The target was a carboxymuconolactone decarboxylase family protein from Sphingobium.

Target sequence: MPMDKPRLPPLKDGELTDAQEEIIGPFRKMGADFNVARTMARHPRMLTAFRVWATYVMIDKNKLPEREREIMALRTAWRIQSDYVWSRHLSYARNAKLTDEEVVALKRPLGSHNWAPADLALVKAADALVSDFFIPDDIWAELVKYFDEEQLIDAIFVVGHFVMMGSFLNTAGVPLDPDVPYDPDLDRFK

Starting minibinder: MSEKMSREELEKLVAELEEKVENGEPVLTPKFTLSQVAAILDQLEDDDDPVAVKIKDIYQYPPI

A model of the two together, with the target as the first chain:
Amino acid sequence: MPMDKPRLPPLKDGELTDAQEEIIGPFRKMGADFNVARTMARHPRMLTAFRVWATYVMIDKNKLPEREREIMALRTAWRIQSDYVWSRHLSYARNAKLTDEEVVALKRPLGSHNWAPADLALVKAADALVSDFFIPDDIWAELVKYFDEEQLIDAIFVVGHFVMMGSFLNTAGVPLDPDVPYDPDLDRFK
Amino acid sequence: MSEKMSREELEKLVAELEEKVENGEPVLTPKFTLSQVAAILDQLEDDDDPVAVKIKDIYQYPPI
């Protein structure tokens, strides 16, 4: 557990207001009422607006292909030490055809793995965005060899999305869901 | 992008998903994942395709 007690505990079925039930109910019906949604539902109006953006990021024809998005999601989660994003996205990344070797490499320095050039550019971009809030010219020049304008806009926003989510998850102390693996490398309270 | 579903397979899938929604059954499962939903939407290039419209309506509350 990253914290002994979450600051904003995930809502339980027995304690929902009508507004909270209204937004959590559809997530539950989907099988997607994970702790992140049950915590964000403490602010139902925000979650209602947020899900529209999340749908674009995750499934609704985001121009950055799924494998590339999951590379950036996992790298971002590693860099900001979000155990929640990391553990939830492991299965998504593997479904998107990241290999076990690639997943391990996202937890290590860039030179420790022989990344394909397009993948390396994405990892470098994620690192730069997290550290400097800016992608420098040499990394940008590599990215434009492989990705078009809409894909590059989506890549920038994917990193920002997971910085935003990881910041919330870390700050609120949202516990891992029971169906995802614990990783001691990402336990900030270990 | 190597494995596209046929129109018949897509329509059968949508009918199955709509039945699950009507019955209150989950539409994301270990056997039918978010990645598969995204791949189907990627296959359906026309935003007005009736299958795409129905899938987007079903999955408007995805994992966040």

Every structure and binding effect here was computed, not measured.

## Mutant 1

The binder edit Asp42Arg was a predicted gain and became the current lead. Aspartate, in the binder's second helix, had only grazed target Lys61. Arginine hydrogen-bonded to the backbone of target Asn62, and that bond probably outweighed having the target's positively charged Arg69 nearby.

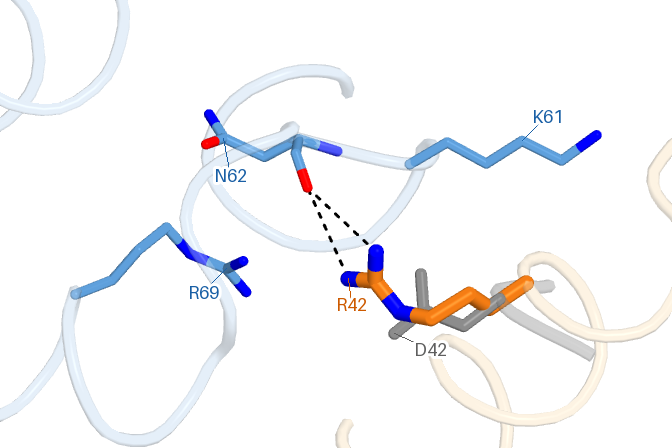
Asp42Arg near target Lys61, Asn62 and Arg69, with the old side chain gray, the new one orange and target residues blue. These views use one predicted model apiece and draw its polar contacts as dashes; the text goes by what most predictions agree on, which may be fewer bonds.

## Mutant 2

Asp57Glu+Pro62Tyr was predicted to improve binding greatly, and both edits were carried forward. Position 57, in the binder's third helix, had no lasting contact either way. In the tail, Pro62 had rested on target Thr55, whereas tyrosine lay against target Met30, Ala32 and Phe34 and hydrogen-bonded to the Met30 backbone.

Nearby, binder Val21 replaced Val27 and Leu28 against target Met30. An aromatic ring covering a greasy patch seemed the likelier source of the gain, though neither edit was tested alone.

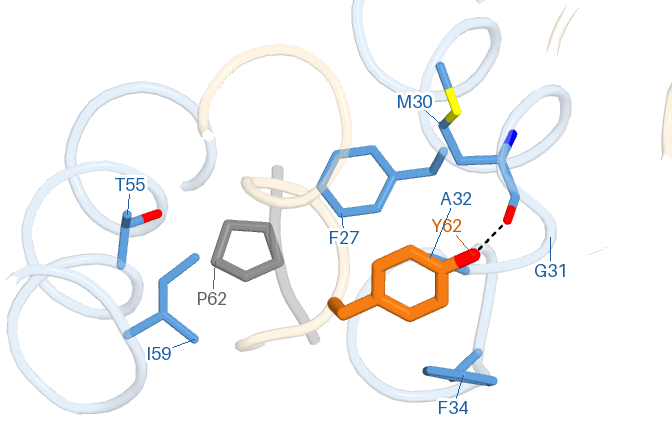
Pro62Tyr with target Met30, Gly31, Ala32, Phe34 and Thr55.

## Mutant 3

With Ala38Leu+Gln60Pro, the design was far less likely to bind, by the model, and could not be placed reliably. Ala38, in the second helix, had sat against target Ile59, while Gln60, ending the third, had hydrogen-bonded to target Arg51. Leucine may have been too bulky, and proline lacks glutamine's polar tip and can distort a helix. Either could have been responsible.

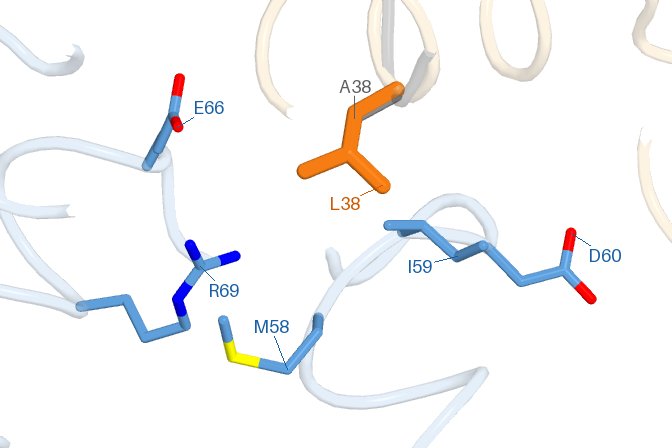
Ala38Leu laid onto the earlier pose, near target Met58, Ile59 and Glu66.

## Mutant 4

Asp46Trp+Tyr62Ser gave a large predicted loss. Asp46, in a binder loop, had only brushed target Lys61, but Tyr62 had covered target Met30, Ala32 and Phe34. No dependable pose emerged. Shrinking that ring to serine plausibly removed useful packing, although the bulky tryptophan could also have interfered.

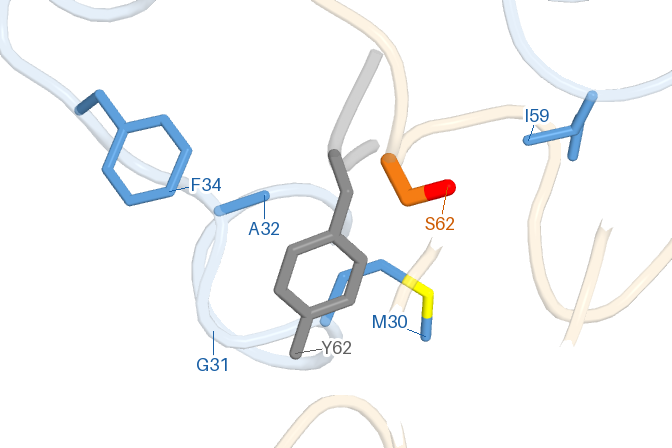
Tyr62Ser beside target Met30, Gly31, Ala32 and Phe34.

## Mutant 5

Tyr61Phe made a poorer predicted binder. Both rings at this tail position touched target Pro26, Phe27, Met30 and Arg51, so the direct contacts did not explain why removing a hydroxyl mattered. Binder Tyr62 did lose touch with target Phe34, perhaps reflecting a subtle shift of the tail.

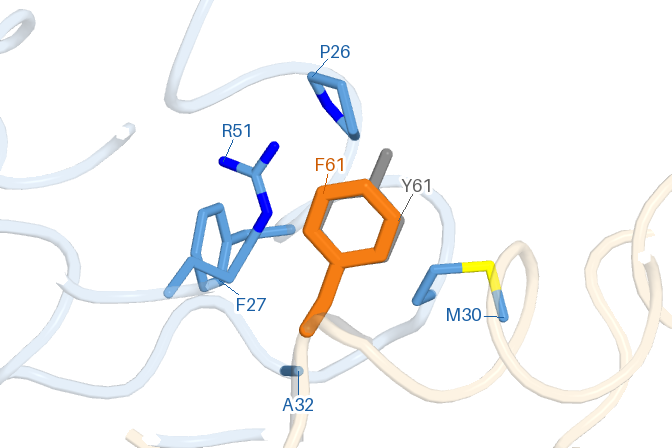
Tyr61Phe among target Pro26, Phe27, Met30 and Arg51.

## Mutant 6

Ala38Ser was predicted to impair binding severely, leaving the binder's placement uncertain. Alanine's methyl group had nestled against target Ile59. Serine is barely larger, but it is polar and less favorable in helices. Together with mutant 3, this suggested a site that needed something both small and nonpolar.

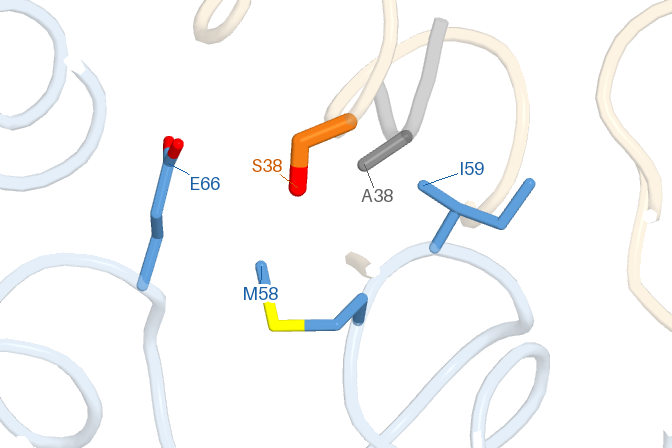
Ala38Ser laid onto the earlier pose, beside target Met58, Ile59 and Glu66.

## Mutant 7

Leu34Phe was expected to be a much weaker binder. Leucine, early in the second helix, had touched target Ile59 and Tyr92. Phenylalanine kept both and added target Met58, so the contacts alone did not account for the loss. The broad, rigid ring may have fitted less comfortably.

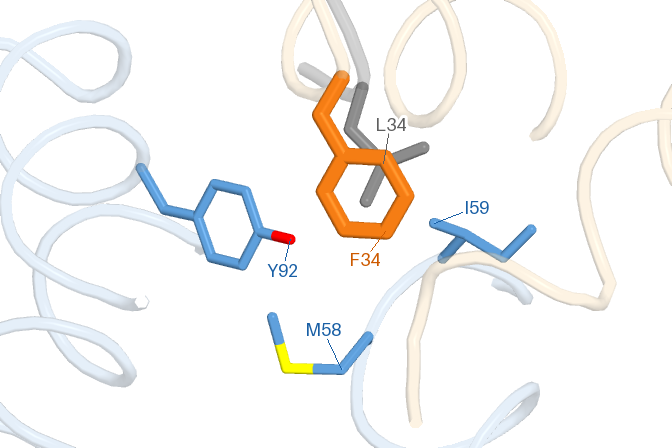
Leu34Phe against target Met58, Ile59 and Tyr92.

## Mutant 8

A large predicted loss followed Leu41Lys, and the model found no convincing arrangement for the complex. Leu41, further along the second helix, had also leaned on target Ile59. Lysine probably spoiled that hydrophobic contact, since a charged group is costly to shield from water.

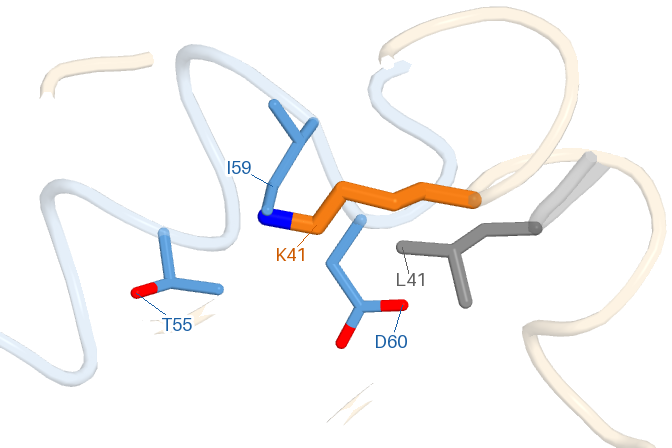
Leu41Lys laid onto the earlier pose, near target Thr55, Ile59 and Asp60.

## Mutant 9

Thr33Ser+Tyr61Ser was a far poorer predicted binder. In the loop before the second helix, Thr33 had packed against target Asn95, which serine hardly reached. Ser61 still touched target Pro26 and Phe27 and hydrogen-bonded to target Arg51, but lost target Met30. Binder Gln60 and Ile64 also lost contacts with that arginine. Removing the ring may have loosened the tail, though the two edits were not separated.

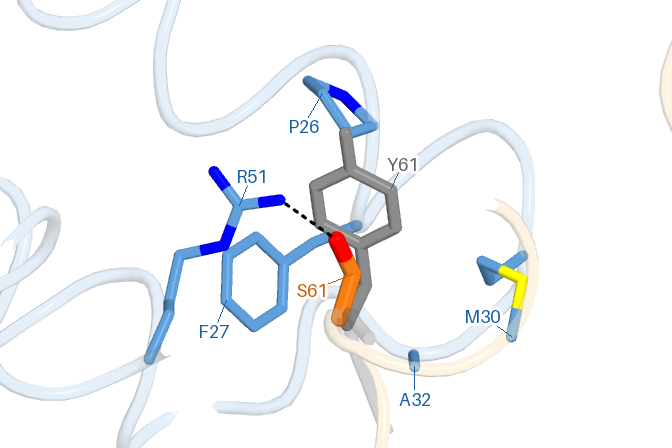
Tyr61Ser with target Pro26, Phe27, Met30 and Arg51.

## Mutant 10

Asp47Pro was less likely to bind, by the model. Aspartate, in the loop after the second helix, had formed a salt bridge with target Lys61 despite lying near target Asp60. Proline made no lasting contact. The lost attraction apparently mattered more than the relieved repulsion, and proline may also have constrained the loop.

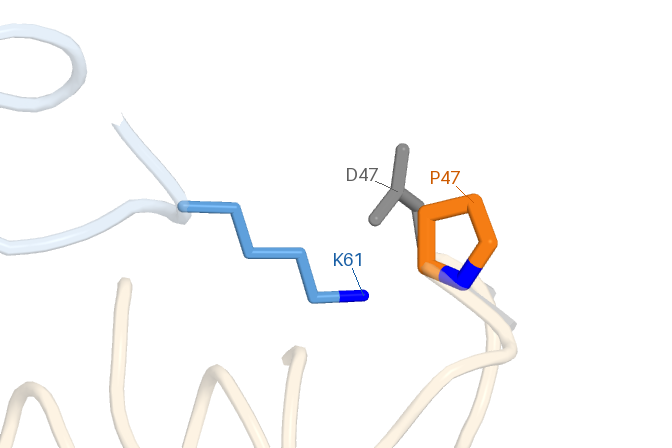
Asp47Pro next to target Lys61.

## Mutant 11

Arg42Lys was predicted to impair binding sharply, with no trustworthy pose. Lysine kept the charge but lacked the broad guanidinium group with which arginine could hydrogen-bond to the backbone of target Asn62. That was at best a partial explanation, since the original aspartate had held a pose without this bond.

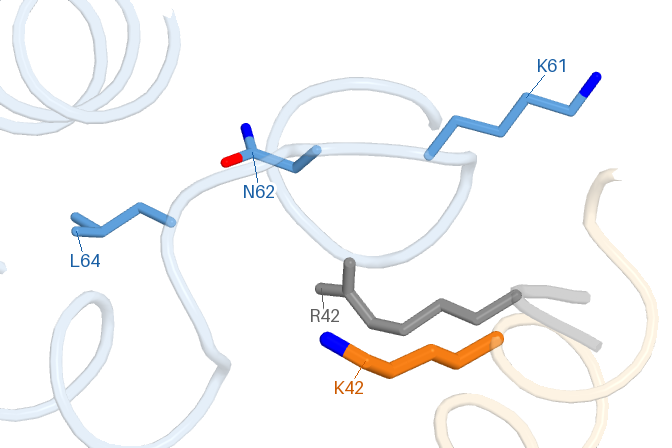
Arg42Lys near target Lys61, Asn62 and Leu64.

## Mutant 12

Pro63Ile was expected to be a stronger binder and took over as the current lead. In the tail, proline had touched target Ala54, Thr55, Met58 and Ile59. Isoleucine kept Ala54 and reached target Phe27, Ala37, Phe50 and Arg51, while binder Ile64 gave up Phe27. The branched side chain probably filled this largely hydrophobic pocket well as the tail rearranged.

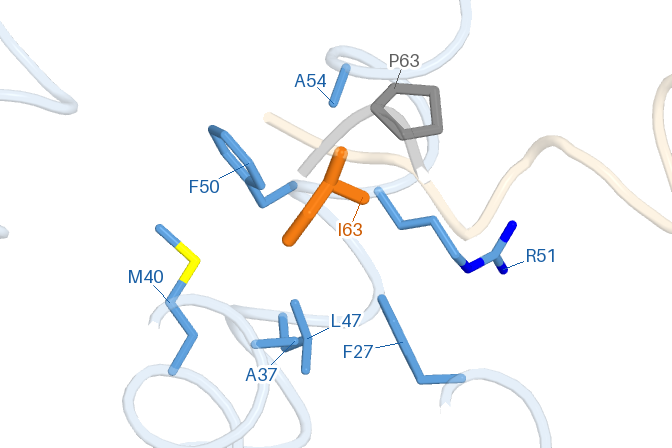
Pro63Ile among target Phe27, Ala37, Phe50, Arg51 and Ala54.

## Mutant 13

Pro30Glu brought a predicted gain and became the current lead. Neither residue at this binder loop position touched the target consistently. Binder Arg42 no longer sat close to target Arg69, but that pairing came and went among the mutants, so the contacts left the gain largely unexplained.

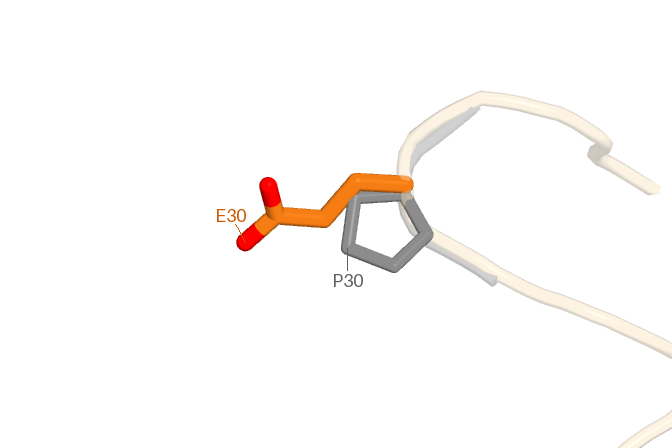
Pro30Glu, with no target residue close enough to draw.

## Mutant 14

Thr33Ser+Tyr62Ile was a predicted loss. This time Ser33 preserved the contact with target Asn95. Ile62 kept only target Ala32, losing Gly31, Phe34 and the hydrogen bond to the Met30 backbone, and binder Ala38 came away from target Ile59. Hydrophobicity alone seemed a poor substitute for tyrosine, although the serine may have contributed.

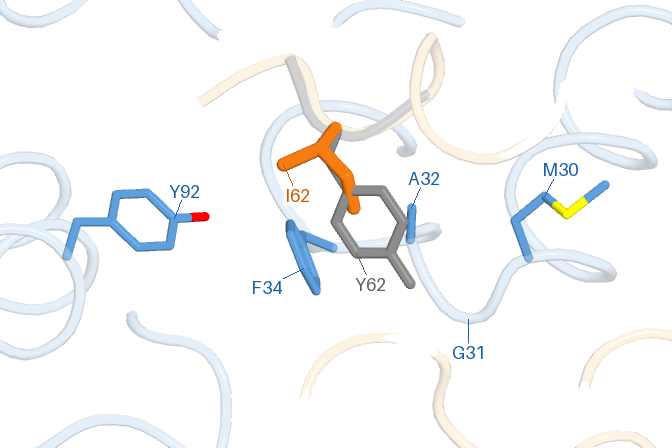
Tyr62Ile beside target Met30, Gly31, Ala32 and Phe34.

## Mutant 15

Gln60Glu left predicted binding essentially unchanged, so the current lead kept glutamine. Glutamate exchanged a hydrogen bond to target Arg51 for a salt bridge and retained the backbone hydrogen bond to target Thr55. The added attraction may have been offset by the cost of stripping water from a charge.

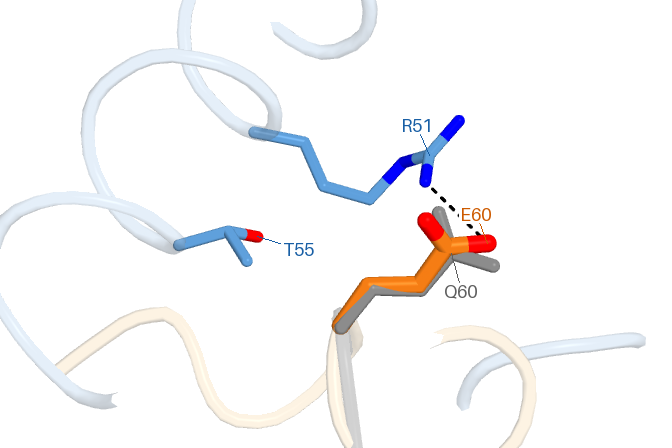
Gln60Glu with target Arg51 and Thr55.

## Mutant 16

Leu41Asn was predicted to impair binding. Asparagine traded leucine's packing on target Ile59 for hydrogen bonds to the Ile59 backbone and target Asp60. Binder Ser35 gained a hydrogen bond to target Glu66, but binder Ala38 and Arg42 lost their contacts there. As with lysine, polarity seemed a poor replacement for hydrophobic packing.

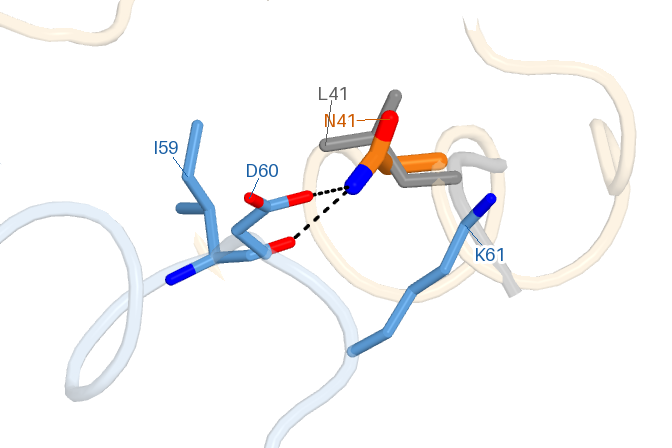
Leu41Asn beside target Ile59, Asp60 and Lys61.

## The design and its target

The overall best was mutant 13, carrying Pro30Glu+Asp42Arg+Asp57Glu+Pro62Tyr+Pro63Ile. It was a far better predicted binder than the starting design, with a confidently modelled interface.

Final sequence: MSEKMSREELEKLVAELEEKVENGEPVLTEKFTLSQVAAILRQLEDDDDPVAVKIKEIYQYYII

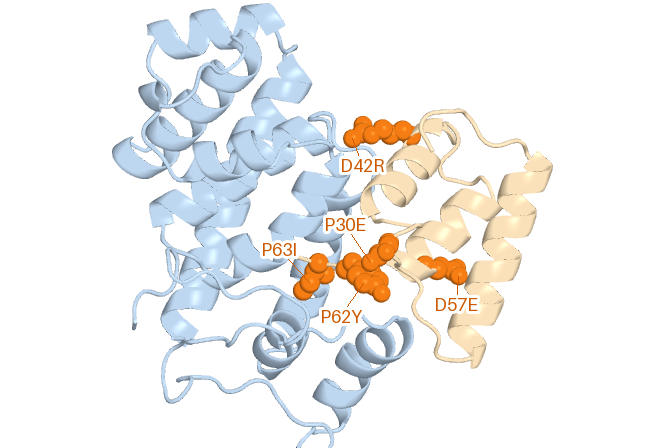
The final complex, with the target pale blue, the binder pale orange and side chains that differ from the start as orange spheres.

The predictions favored a binder tail with aromatic and branched hydrophobic side chains. Tyr61 covered target Pro26, Phe27, Met30 and Arg51, Tyr62 engaged the target from Met30 to Phe34, and Ile63 occupied the pocket by target Phe27 and Phe50. Ile64, never edited, lay against target Val36, Tyr84 and Met165.

On the binder's second helix, they favored closely fitted nonpolar residues: Leu34 against target Tyr92, and Ala38 and Leu41 against target Ile59. Among polar contacts, they preferred Arg42 for target Asn62 and Glu66, and Asp47 for target Lys61, while either glutamine or glutamate at binder position 60 suited target Arg51.

The predictions argued against polar residues at binder positions 38 and 41, phenylalanine at 34, lysine at 42, proline at 47 and replacing either tail tyrosine, although the evidence at 62 came only from paired edits.